# Substitutions in a nanobody against a DUF192 domain-containing protein

The target is a DUF192 domain-containing protein: MARRRWRDGRGTLGVPGGTGARGTTVPLEIAASYRARTRGLLGRTSLDGAMLLSPANSVHTFGMRIPIDVAYLDRRLTVLSVRTMRPGRLGLPRPRARHVLEAEAGAMAGWGVRAGVRVELTANG

The starting nanobody, numbered sequentially along its chain: QLQLVESGGGLVQAGGSMRLSCAASRNADYLYMGWHRQAPGKQRELVAKIKDGRISYADSVKGRFTISRDNTKNTVYLQMNSLKVEDTAVYYCAAVPRGNQLTYWGQGTQVTVSS

Folding the sequences together gives this model.
Amino acid sequence: MARRRWRDGRGTLGVPGGTGARGTTVPLEIAASYRARTRGLLGRTSLDGAMLLSPANSVHTFGMRIPIDVAYLDRRLTVLSVRTMRPGRLGLPRPRARHVLEAEAGAMAGWGVRAGVRVELTANG
Amino acid sequence: QLQLVESGGGLVQAGGSMRLSCAASRNADYLYMGWHRQAPGKQRELVAKIKDGRISYADSVKGRFTISRDNTKNTVYLQMNSLKVEDTAVYYCAAVPRGNQLTYWGQGTQVTVSS
């Protein structure tokens, strides 16, 4: 995982469950190319699952139509922090972040994505 | 690919002046260019910004600091006058090209105001 080079495409986000709980899997869009990472969720009104921007350490919501959840991941895919961002906001960078996950606001809490969790990212192709 | 390089920081006596510069490595239509600062033990805060042509300042620096942009629009400046010890911080440049969801940040430049 730490040495993997991502490619644009689709995949799966896996979120481990708590003690004794089953994990959660959701659809993943992978934005790895410069063009895809810079476009991100701009112009979207909905998203099924999550989008990975990699590499990335900061996003903004200027011109967004919906609020989003933003998770910052280190090189080992451990969540450093999660923020819900309303439209029109500038995101602060996280120096240790190497990847950003985006989702519709509230989705990450529902999946159990929170600081300290190590997520799994699997590419379909 | 887009890199921001700050310059102009250093040591200055209270009441003095200093000018910071931030050069973006690419020409682009920048929706946002601005300065933020972080003092030890504090959260990073907005100092001054140009967003979609509109200039705004944090209350703590109004009347003392001036943000401006060069004619090529890829360099942003922060003129800091009447500096106070409370202005001591690492100053960071941030930029957002239009149509781009990523926020780009510089590495920061230290400003130290001595009494």

Every structure and change in binding described here is computed, not measured.

1. The first step applies Y32H/N100D to the starting design, our initial baseline. Binder Y32, in CDR1, rests against target F62 and L90, while N100, in CDR3, touches target T38 and makes a backbone hydrogen bond to H60. Is the variant predicted to be a stronger or weaker binder? Result: weaker in the model. D100 keeps the same contacts, but H32 loses target L90. The smaller ring may cover this hydrophobic patch less well, though the new charge at 100 could also matter.

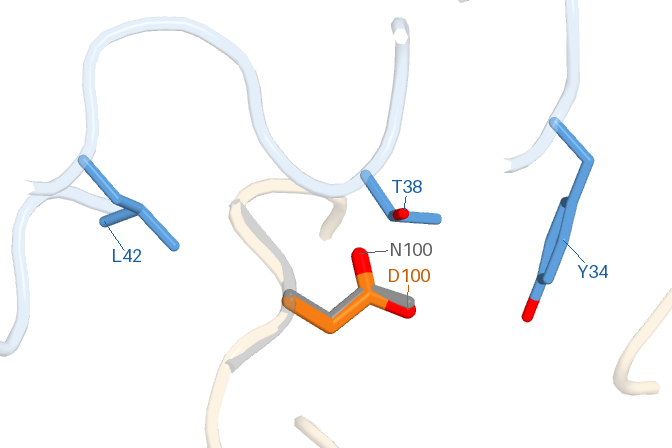
N100D near target Y34, T38 and L42, with the old side chain gray, the new one orange and target residues blue. Dashes in these pictures mark polar contacts in a single prediction; some don't hold up in repeat predictions, and the text doesn't count them.

2. Q101M changes a CDR3 residue whose backbone pairs with target T38 and H60. The glutamine lies against target G40, L41 and L42 and hydrogen bonds to E102 and the L41 backbone. What happens to predicted binding? Result: it likely goes down. M101 keeps the backbone pairing and reaches target L53, V59 and M64, but loses the bonds to L41 and E102. Extra hydrophobic contact apparently cannot replace them.

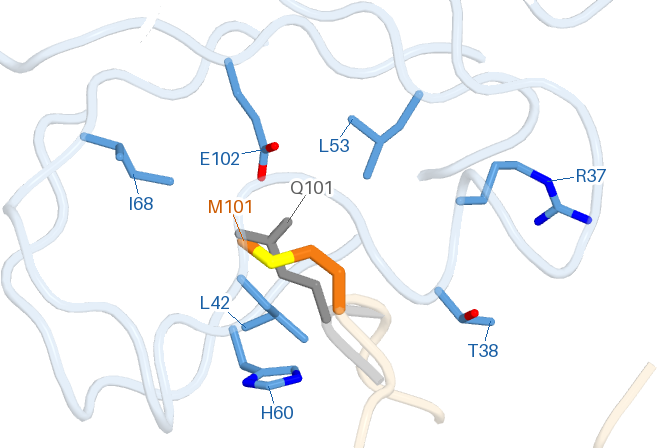
Q101M among target R37, T38, L42, L53, H60, I68 and E102.

3. K51Q/G99I alters a CDR2 lysine that leans on target F62 and a CDR3 glycine that grazes target T38, R39 and L42. What does the pair do to modelled binding? Result: it is predicted to impair binding greatly. The binder cannot be placed with confidence, so no contacts explain the drop. A branched residue may strain a loop built around glycine, or the lysine may be missed.

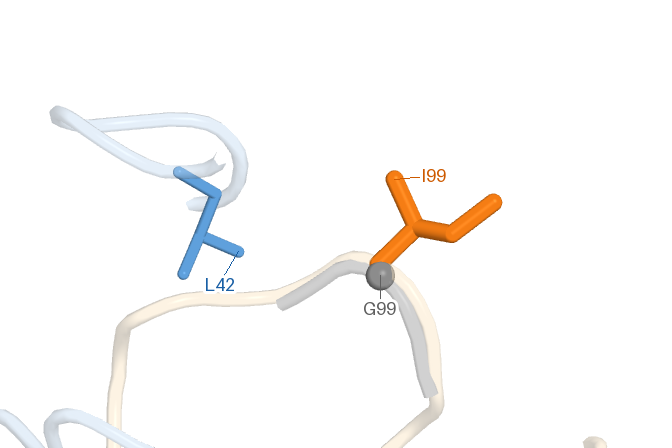
G99I beside target L42.

4. V96A shortens a CDR3 side chain that sits against target H60. Is the binder expected to be worse than the baseline? Result: no, it is predicted to bind better, and V96A joins the baseline. A96 only brushes H60, while binder Q101 trades its packing against target L41 for V59. The smaller residue may let the loop settle more comfortably.

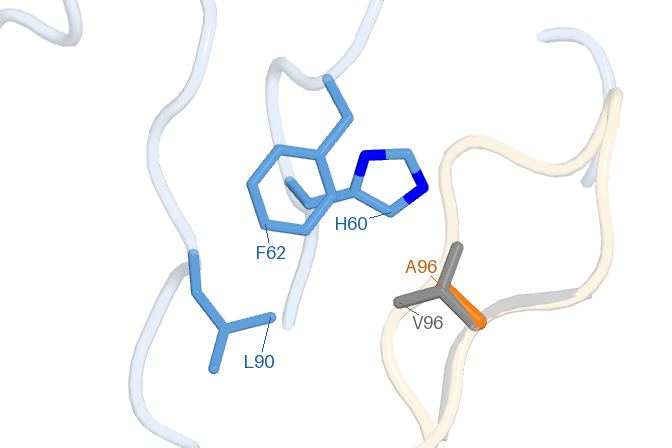
V96A near target H60, F62 and L90.

5. Y32K puts a flexible, charged chain in place of the CDR1 ring covering target F62 and L90. Could it give a tighter modelled hold? Result: no, a far looser hold is predicted. No reliable arrangement of the complex emerges, but lysine is plausibly a poor partner for those two hydrophobic residues.

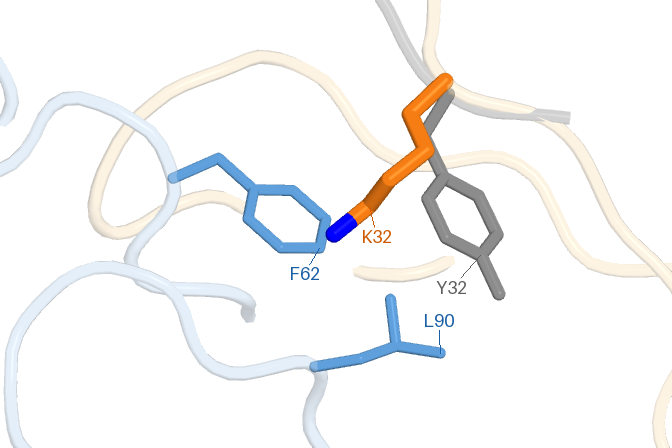
Y32K laid onto the baseline pose, with target F62 and L90.

6. G99D/N100D places two acids in CDR3, where G99 skims target T38, R39 and L42, and N100 meets target T38 and H60. Is this a stronger or weaker binder in the model? Result: much weaker, by prediction, and its placement is uncertain. Adjacent negative charges or the loss of glycine's flexibility could upset the loop.

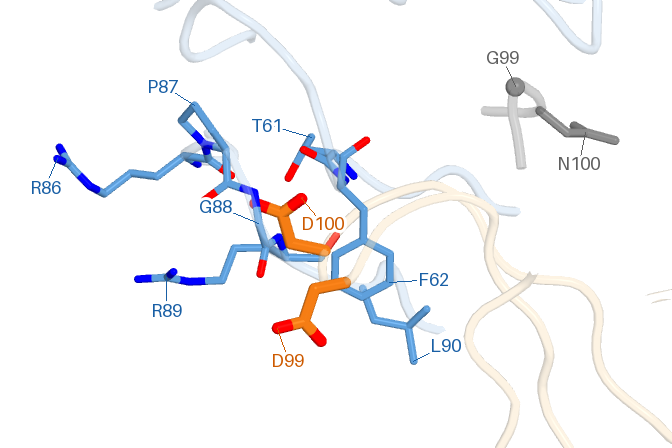
G99D/N100D laid onto the baseline pose, with target T61, F62, R86, P87, G88, R89 and L90.

7. Y32P exchanges the CDR1 tyrosine on target F62 and L90 for proline. What happens to computed binding? Result: it likely falls sharply. The model offers no trustworthy complex to inspect. Proline may distort the backbone, but like lysine it also removes the aromatic ring, which suggests that the ring matters.

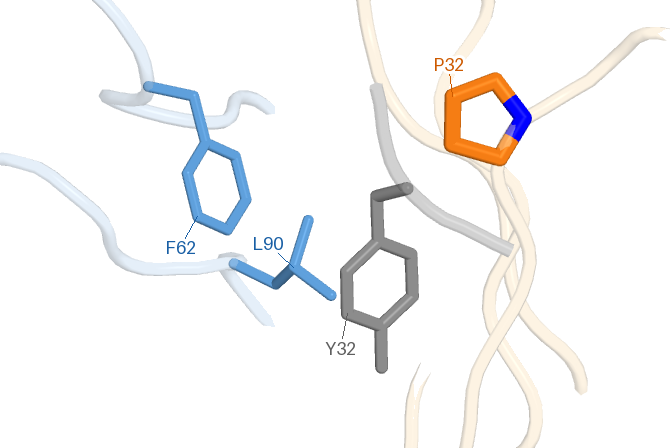
Y32P beside target F62 and L90.

8. K51D/Q101I reverses the CDR2 charge beside target F62 and replaces the CDR3 glutamine bonded to target L41, H60 and E102. What does this do to predicted binding? Result: it is expected to impair binding severely, and no dependable pose is found. Isoleucine cannot make glutamine's side-chain hydrogen bonds, although K51D may share the responsibility.

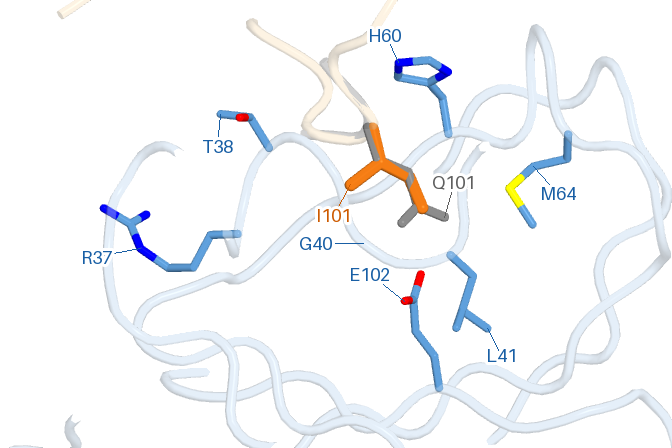
Q101I among target R37, T38, G40, L41, H60, M64 and E102.

9. M33L/T103A changes CDR1 and CDR3 together. Binder M33 has no lasting target contact, while T103 pairs backbones with target S58, touches L90 and bonds to the H60 backbone. Is the variant predicted to be worse than the baseline? Result: no, it binds better in the model, and both substitutions are kept. A103 retains the S58 pairing and meets target V59, giving up L90 and the H60 bond. A small side chain may fit this stretch better, or L33 may help from within the nanobody.

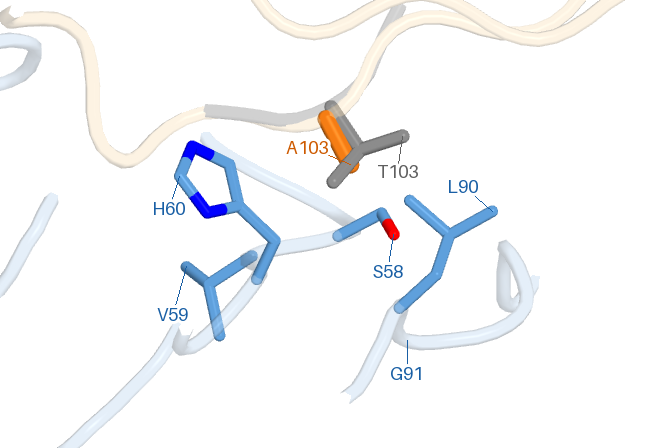
T103A near target S58, V59, H60, L90 and G91.

10. R26M/P97I replaces a CDR1 arginine and a CDR3 proline, neither in regular contact with the target. Could it tighten the predicted hold? Result: yes, a tighter hold is expected, and both enter the baseline. M26 makes no persistent contact and I97 only grazes target H60, so the contacts do not explain the gain. An effect on loop shape is possible.

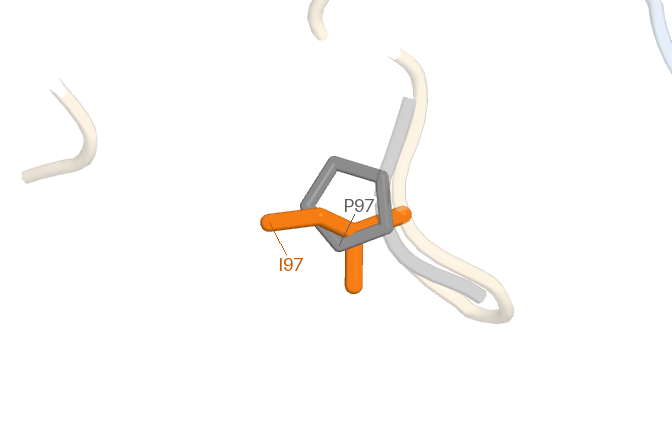
P97I, with no target residue close enough to be drawn.

11. A94I/Y104A enlarges one CDR3 residue and shrinks another. Binder A94 lightly touches target L90, and Y104 skims target Y34 and T38. Is the modelled variant stronger or weaker than the baseline? Result: it is predicted to be far weaker. I94 presses on L90 and A104 loses touch with the target. Binder A96 also loses a contact with target F62, and Q101 one with target G40. Either substitution may shift the loop from its base.

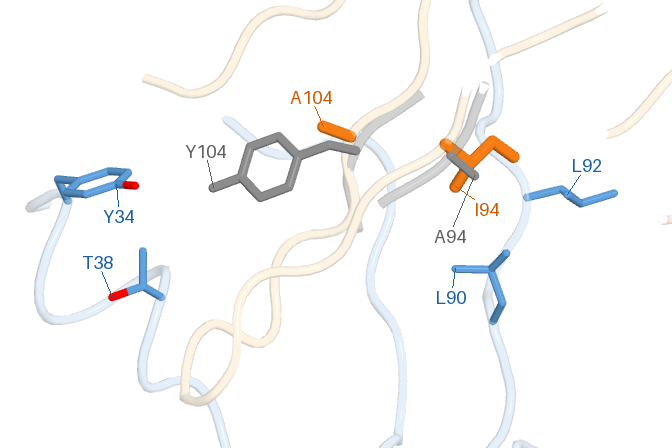
A94I/Y104A with target Y34, T38, L90 and L92.

12. Q101E/A103S turns the CDR3 amide bonded to target E102 into an acid and adds a hydroxyl to the alanine against target S58 and V59. What happens to predicted binding? Result: it likely goes down. S103 gains hydrogen bonds to S58 and V59, but E101 brings a negative charge next to target E102. That repulsion probably outweighs any benefit from the new bonds, though serine is not tested alone.

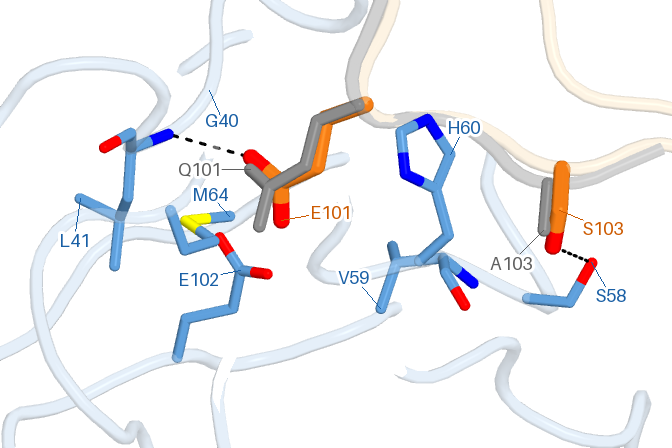
Q101E/A103S among target G40, L41, S58, V59, H60, M64 and E102.

13. N100L puts a hydrophobic side chain at the CDR3 position that touches target T38 and bonds through its backbone to H60. What does it do to modelled binding? Result: it is predicted to impair binding greatly. L100 keeps those contacts and adds target Y34 and R37, so lost contact is not the explanation. Asparagine may support a loop shape that other residues adopt less readily.

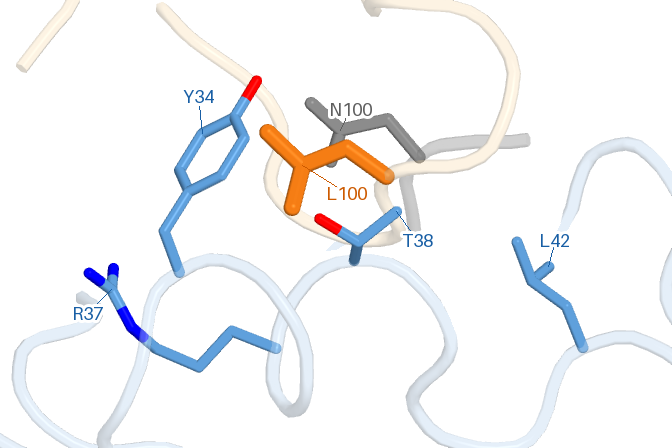
N100L near target Y34, R37, T38 and L42.

14. L31S/G99T replaces the CDR1 leucine resting on target F62 and the CDR3 glycine brushing target T38 and L42. Is the binder expected to be worse afterward? Result: yes, it binds worse in the model. S31 scarcely reaches F62, while T99 keeps the same faint contacts. Reduced cover of F62 is a plausible cause, as is a stiffer loop without glycine.

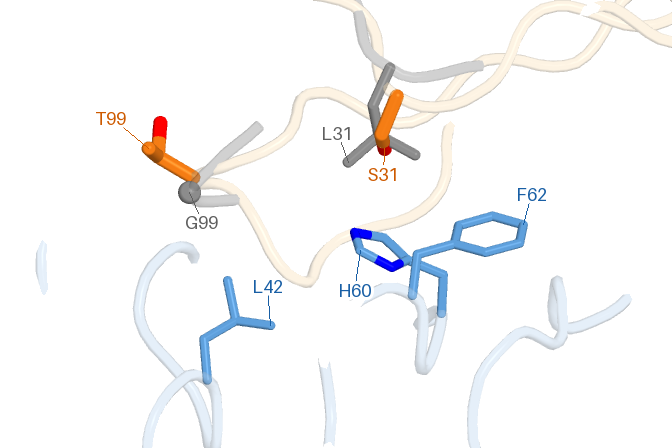
L31S/G99T with target L42, H60 and F62.

15. Q101Y puts an aromatic ring in CDR3 where glutamine nestles against target G40, L42 and V59 and bonds to L41, H60 and E102. Could it give a tighter computed hold? Result: no, the predicted hold is far looser. Y101 still bonds to E102 and touches more of the pocket, including target L53 and M64, but loses the side-chain bonds to the L41 and H60 backbones. The ring may be too bulky and leave those polar groups unsatisfied.

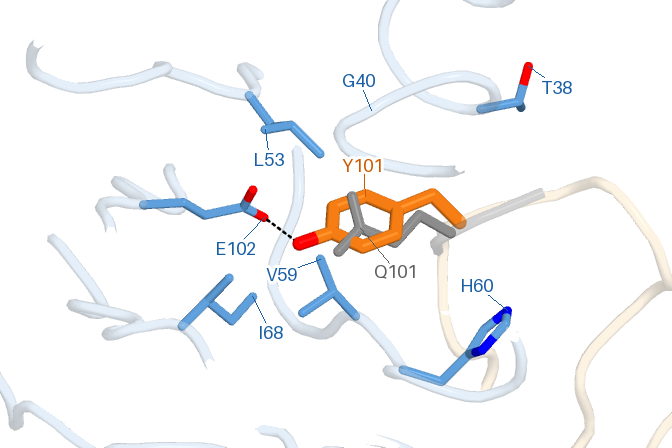
Q101Y among target T38, G40, L53, V59, H60, I68 and E102.

16. A103L/Y104M changes two CDR3 neighbors, the alanine against target S58 and V59 and the tyrosine that grazes target Y34 and T38. Is the predicted binding stronger or weaker? Result: much weaker in the model, with no reliable placement. Leucine may crowd the backbone pairing with S58. Y104 is also replaced in step 11, so it may matter more than its light contacts suggest.

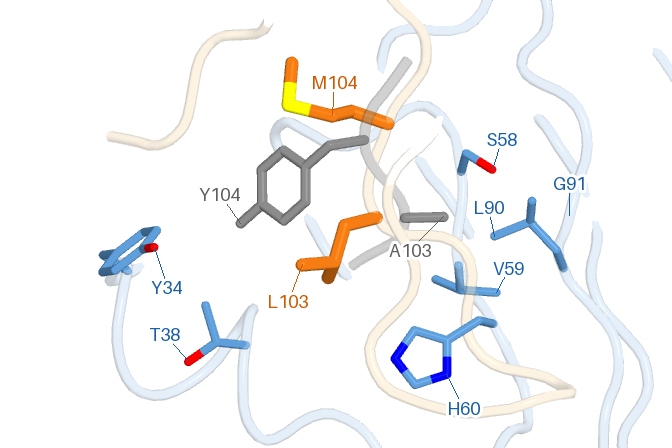
A103L/Y104M laid onto the baseline pose, with target Y34, T38, S58, V59, H60, L90 and G91.

17. N100A/Q101R replaces the CDR3 asparagine on target T38 and the glutamine bonded to target L41, H60 and E102. What happens to computed binding? Result: it likely drops steeply. R101 forms a salt bridge with E102 but loses the L41 bond and contact with target V59. A100 stays on T38, while binder L102 slips off it. Arginine may be too long for the pocket, and losing the asparagine may add to the cost.

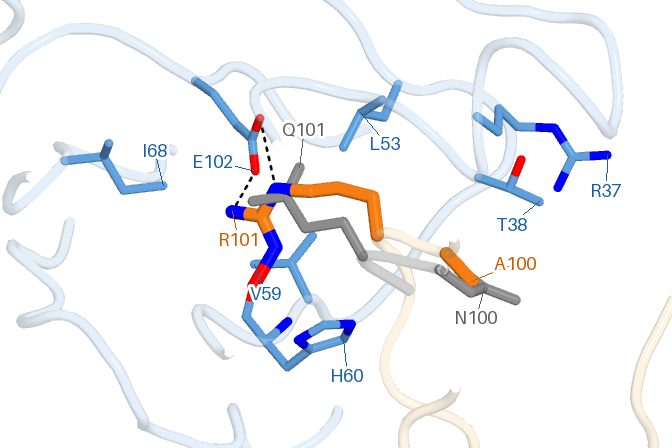
N100A/Q101R among target R37, T38, L53, V59, H60, I68 and E102.

The best design in the series is the baseline from step 10. It carries R26M/M33L/V96A/P97I/T103A and is predicted to bind far better than the start, with a confidently modelled interface.

Its sequence: QLQLVESGGGLVQAGGSMRLSCAASMNADYLYLGWHRQAPGKQRELVAKIKDGRISYADSVKGRFTISRDNTKNTVYLQMNSLKVEDTAVYYCAAAIRGNQLAYWGQGTQVTVSS

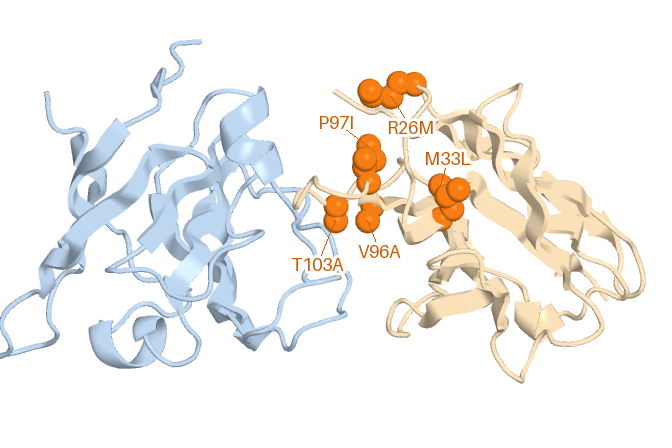
The final complex, with the target pale blue, the binder pale orange and side chains that differ from the start as orange spheres.

Against this target, the predictions favor a CDR3 that pairs its backbone with target T38, H60 and S58 through binder positions 101 and 103. Glutamine at 101 outranks every replacement tried, probably because its neutral amide bonds to both target E102 and the nearby backbone. Around it, the favored binder residues are asparagine at 100 and alanine at 96. Alanine at 103 also fares well, although it, L33, M26 and I97 are supported only by paired substitutions.

The predictions also favor hydrophobic cover for target F62 and L90, with binder Y32 spanning both and L31 and K51 lying against F62. Binder L102 rests on target R37 and T38, and framework W105 on target L90, L92 and P93, but neither is varied here.

The substitutions to avoid, by prediction, are those that remove the binder's tyrosine at 32, put leucine at 100, or make 101 charged, bulky or hydrophobic. Changes to binder K51, G99 and Y104 also fare poorly, though always alongside another substitution. Added contact, even a salt bridge, does not by itself improve predicted binding.